User: The target is a putative XRE-family transcriptional regulator from Actinomycetes.

Target sequence: MAPPGIGRLIRLARQRRGLSQYQVADALASCSGNHCVDRNRVARWERGGRVPDPYWRHWLGLVLELPRGRLDQAARISYAQRDYYGRIRR

Starting antibody Fv, numbered sequentially along each chain: VH: QVQLQESGPGLVKPSETLSLTCTVSGFSSSSSLWSWIRQPPGKGLEWIGYITSTGNKYFHSPLKSRVTISVDTSKNQFSLKLSSVTAADTAVYYCAKLVIEFSSSSYTVRPTYYWGQGTLVTVSS VL: DIQMTQSPSSLSASVGDRVTITCRASENISKYLAWYQQKQGKAPKLLLYAASNLEDGVPSRFSGSGSGTDYTLTISSLQPEDFATYFCQHQYRYPRTFGQGTKLEIK

Reply: Nothing here is measured; all structures and effects on binding are a model's predictions.

User: What does heavy S31Y/N56R do?

Reply: It ranks better and becomes the template for further edits. Heavy S31 touches only target L62, while tyrosine also reaches E65, L66 and P67. Heavy R56 keeps asparagine's contact with target H58 and adds Y55 and W59. Both larger side chains cover more surface, so either could explain the gain.

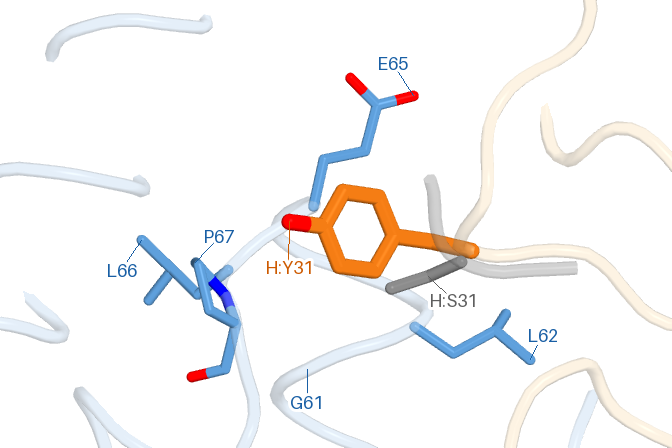
Heavy S31Y near target L62, E65, L66 and P67, with the old side chain gray, the new one orange and the target's residues blue. These views use one predicted model apiece and draw its polar contacts as dashes; the text goes by what most predictions agree on, which may be fewer bonds.

User: And heavy Y107G with light Y92S?

Reply: The calculation strongly disfavors this candidate. In the template, heavy Y107 grazes target Q23, while light Y92 rests against target H35 and hydrogen-bonds to it through the backbone. Losing that aromatic packing may matter, but the candidate has no reliable pose to inspect.

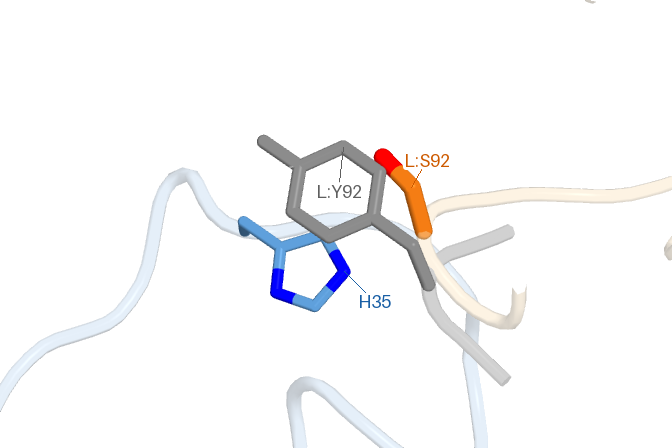
Light Y92S beside target H35.

User: What about heavy Y50V/Y107G?

Reply: This ranks better and is the new template. Heavy V50 gives up tyrosine's contact with target W59, which heavy Y58 now meets. The backbone of heavy G107 hydrogen-bonds to target Q23, perhaps helped by glycine's flexibility, and heavy F102 reaches target R17. Since glycine is tolerated here, light Y92S looks the likelier cause of the previous drop.

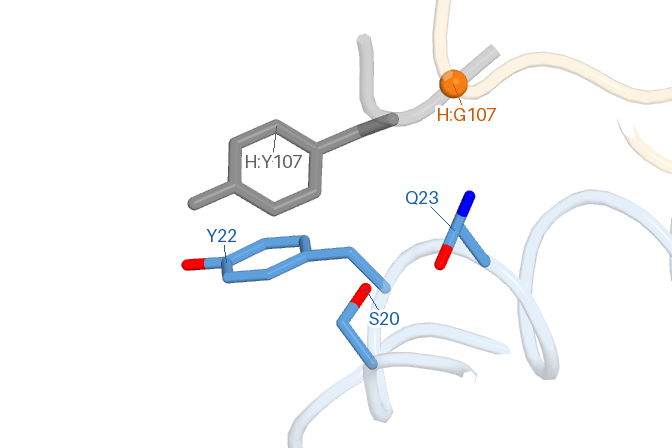
Heavy Y107G with target S20, Y22 and Q23.

User: How does heavy Y31W/T52R with light R93H fare?

Reply: It ranks far worse. The template's heavy Y31 lies against target L62, E65 and L66, heavy T52 hydrogen-bonds to target H58, and light R93 touches target G33. Arginine may crowd threonine's site, but without a dependable pose the cause stays open.

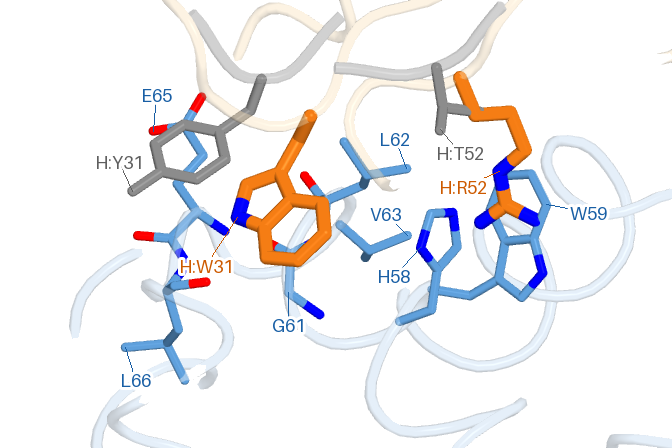
Heavy Y31W/T52R laid onto the template's pose, near target H58, W59, L62 and E65.

User: And heavy S53Y with light Y32R?

Reply: It ranks about level, so the template stays. Heavy S53 only brushes target L62; tyrosine covers target H58, G61 and L62 and hydrogen-bonds to that helix's backbone. Light R32 replaces a hydrogen bond to target D26 with a salt bridge and also bonds to target S30. Losses may offset this: heavy T52 and I100 leave target L62, and heavy F102 leaves target R17.

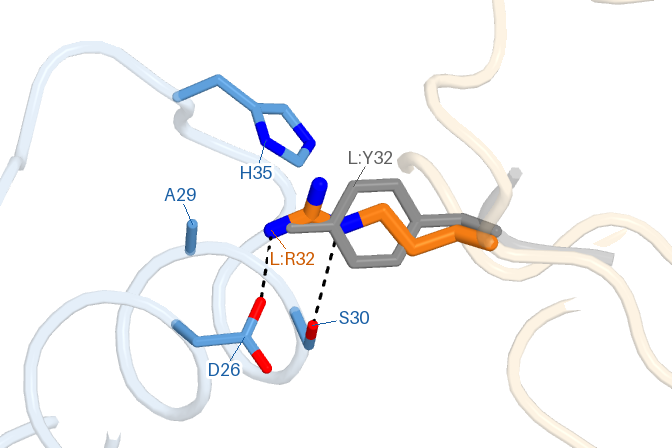
Light Y32R among target D26, A29, S30 and H35.

User: What happens with heavy S53Y/I100L?

Reply: It is heavily disfavored. Heavy I100 normally nestles against target C31 and L62, and the model cannot place this candidate confidently. Heavy Y53 is tolerated in the previous candidate, so suspicion falls on leucine, whose different branching may fit poorly.

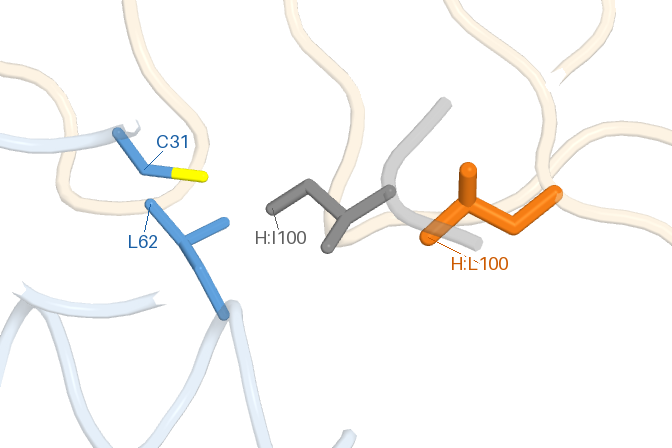
Heavy I100L laid onto the template's pose, beside target C31 and L62.

User: And heavy V50Y/S53Y with light Y32R?

Reply: The calculation favors it, making it the template. Heavy Y53 again bonds to the backbone of target H58 and L62, and light R32 pairs with target D26. Heavy T54 gains packing against target H58 and R68. Only the restored heavy Y50 separates this from the level candidate, so it appears to help in this setting, although its faint contact with target W59 hardly explains why.

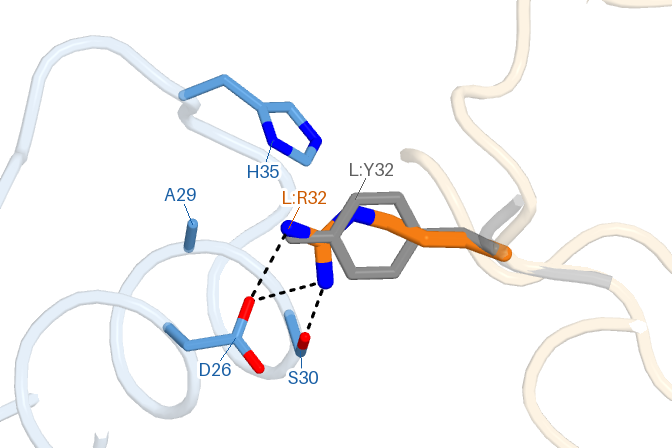
Light Y32R with target D26, S30 and H35.

User: What of heavy S29R/T54H with light R96I?

Reply: That ranks far worse. Heavy H54 still meets target H58 and R68 but lacks threonine's hydrogen bond to H58. Light I96 cannot make arginine's bond to the backbone of target S30, and heavy R29 loses a marginal touch on target E65. The missing hydrogen bonds are plausible causes.

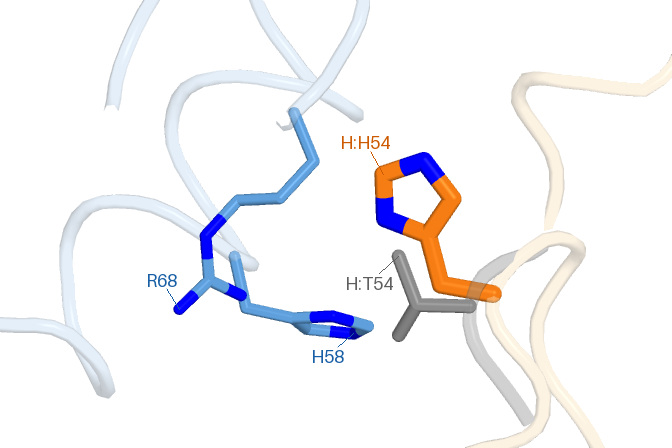
Heavy T54H beside target H58 and R68.

User: And heavy Y50D with light R96M?

Reply: It is strongly disfavored. Methionine cannot replace light R96's hydrogen bond to target S30, and heavy D50 would put a charge near the hydrophobic target W59. Both explanations are inferences, as no trustworthy pose emerges.

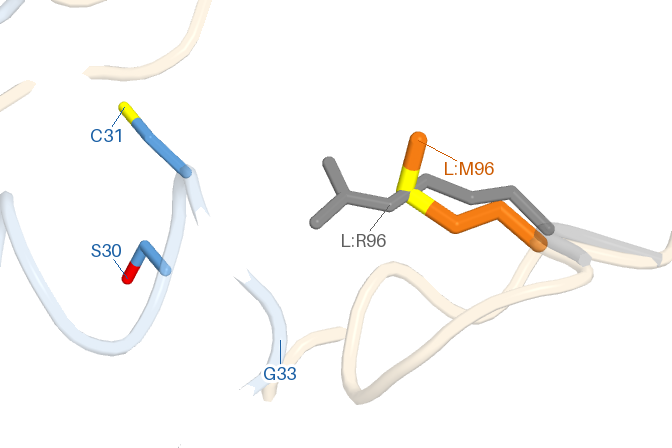
Light R96M laid onto the template's pose, near target S30, C31 and G33.

User: How about heavy Y50W/T52Y/I100V?

Reply: The ranking barely moves, and the template is kept. Heavy W50 sits more fully against target W59. Heavy Y52 trades the hydrogen bond to target H58 for one to the L62 backbone, while heavy Y53 shifts from target H58 toward R68. Heavy V100 keeps target L62 but loses C31. Valine shares isoleucine's branching near the backbone, which may explain why it seems better tolerated than leucine.

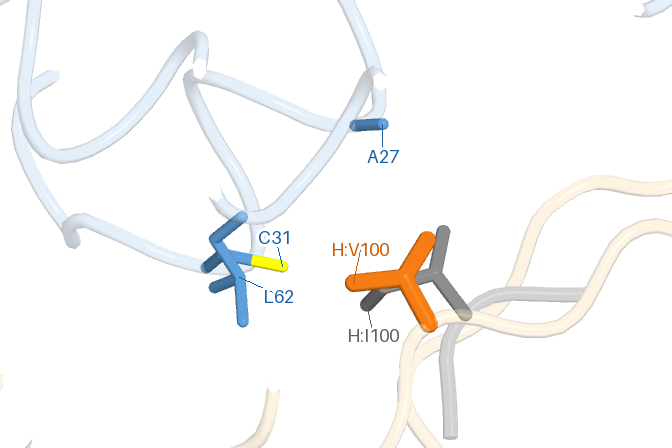
Heavy I100V with target A27, C31 and L62.

User: What does heavy Y31S/Y53S do?

Reply: It ranks worse. Heavy S31 retreats from target E65, L66 and P67 to L62, heavy S53 makes no lasting contact, and heavy T54 loses its packing. This supports the tyrosines as a pair without separating their contributions.

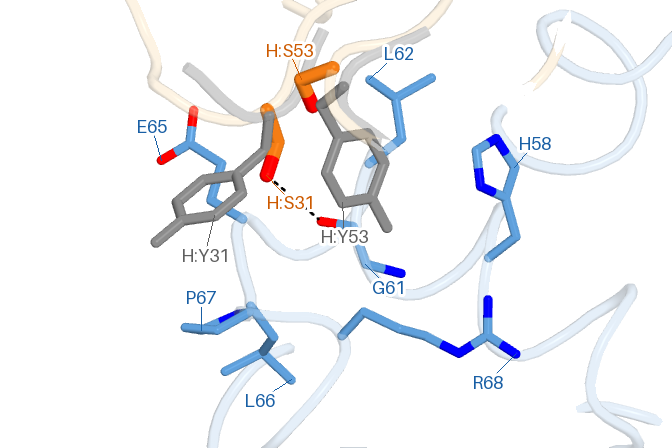
Heavy Y31S/Y53S near target H58, L62, E65, L66 and P67.

User: And heavy S29R/T108Y?

Reply: The calculation disfavors it. Heavy R29 skims target E65 just as serine does, forming no salt bridge. Heavy Y108 only grazes target D26, where threonine has no stable contact. The extra bulk buys little, but the contacts do not explain the decline.

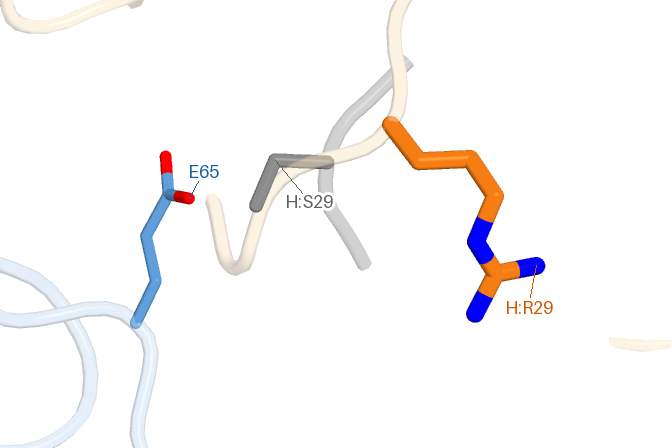
Heavy S29R beside target E65.

User: What about heavy Y31H/V109R?

Reply: It is roughly a tie, leaving the template unchanged. Heavy H31 loses target P67 but hydrogen-bonds to the L66 backbone. Heavy R109 exchanges valine's packing against target Q23 and A27 for contact with L19 and a bond to the R17 backbone. Gains and losses seem to balance.

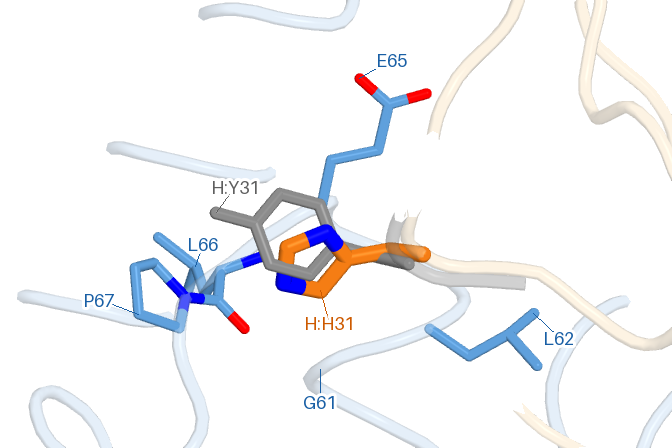
Heavy Y31H near target E65, L66 and P67.

User: And heavy Y31H with light Y92I/R93K?

Reply: This candidate ranks worse. Heavy H31 behaves as before. Light I92 preserves the backbone bond and packing with target H35, while light K93 has less contact with target G33 than arginine. The light edits are the likelier cost, perhaps through a looser fit on this target loop.

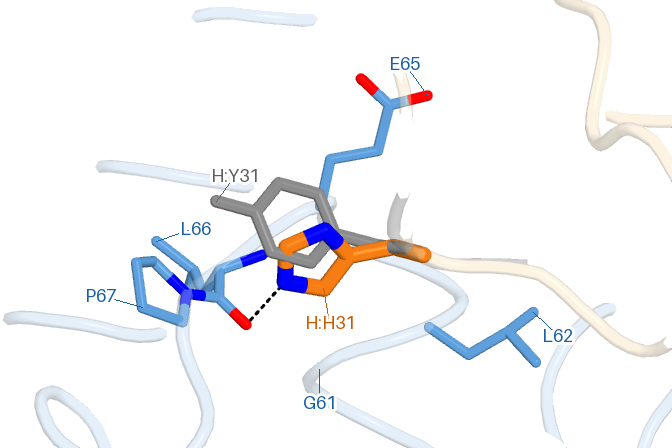
Heavy Y31H with target L62, E65, L66 and P67.

User: How does heavy Y53I/G107A compare?

Reply: It is disfavored. Heavy I53 loses tyrosine's packing and bonds at target H58 and L62, and heavy T54 loses its packing too. Heavy A107 meets target Y22, whereas glycine now only brushes Q23. That apparently cannot make up for the missing ring and hydroxyl.

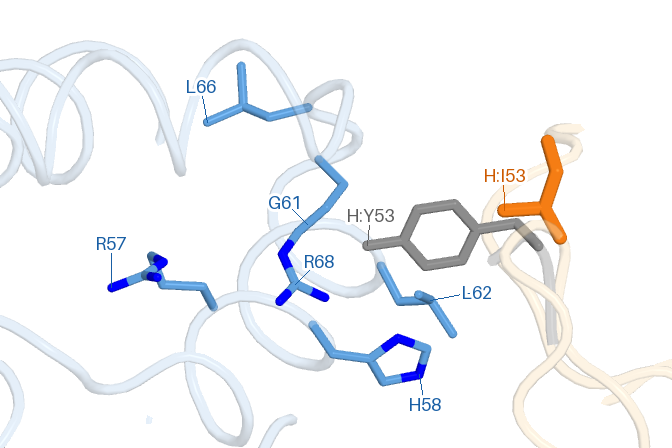
Heavy Y53I near target H58, G61, L62 and R68.

User: And heavy G107H with light R32H?

Reply: The calculation has no clear preference, so the template stands. Heavy H107 grazes target Q23 as glycine does. Light H32 keeps target H35 but loses the D26 salt bridge and S30 hydrogen bond, suggesting those are dispensable here.

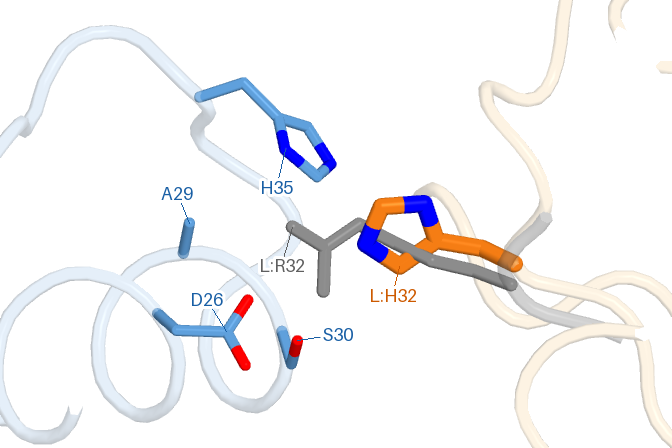
Light R32H among target D26, A29, S30 and H35.

User: What about heavy Y31L/T54I?

Reply: It ranks worse. Heavy L31 holds target E65 and L66 but misses P67. Heavy I54, lacking a hydroxyl, loses the bond to target H58, along with contact with R68. Heavy Y53 also loses its bond to target L62. Hydrophobic bulk alone seems insufficient on this patch.

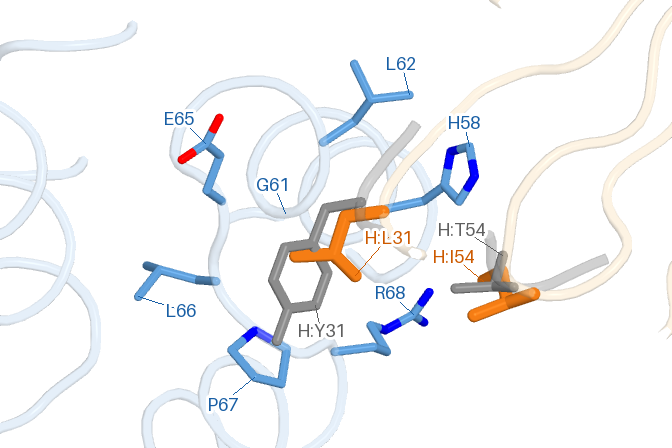
Heavy Y31L/T54I near target H58, E65, L66, P67 and R68.

User: Which design is best overall?

Reply: The template carrying heavy S31Y/S53Y/N56R/Y107G and light Y32R. It ranks far better than the start, with a confidently predicted interface.

Its sequence: VH: QVQLQESGPGLVKPSETLSLTCTVSGFSSSYSLWSWIRQPPGKGLEWIGYITYTGRKYFHSPLKSRVTISVDTSKNQFSLKLSSVTAADTAVYYCAKLVIEFSSSSGTVRPTYYWGQGTLVTVSS VL: DIQMTQSPSSLSASVGDRVTITCRASENISKRLAWYQQKQGKAPKLLLYAASNLEDGVPSRFSGSGSGTDYTLTISSLQPEDFATYFCQHQYRYPRTFGQGTKLEIK

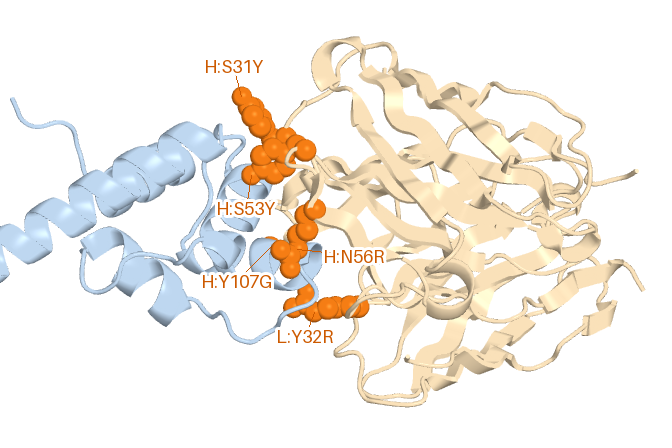
The whole final complex, with the target pale blue, the binder pale orange and side chains that differ from the start as orange spheres.

User: What does this target want from a binder?

Reply: The predictions favor broad coverage of target Y55 through R68 by side chains that combine packing with polar groups. That means tyrosine, or possibly histidine, at heavy 31, tyrosine at heavy 53 bonding to the helix backbone, heavy T54's hydroxyl at target H58, and the long heavy R56 across target Y55, H58 and W59.

They also favor isoleucine, or perhaps valine, at heavy 100 against target L62, light Y92 and R93 along target H35 and G33, and light R96 donating a hydrogen bond to the target S30 backbone. Heavy 107 and light 32 appear more permissive.

Candidates rank far worse when they carry heavy D50, R52 or L100, carry light S92, or lose light R96. Those edits all come with others, so each is a suspect to avoid rather than an isolated cause.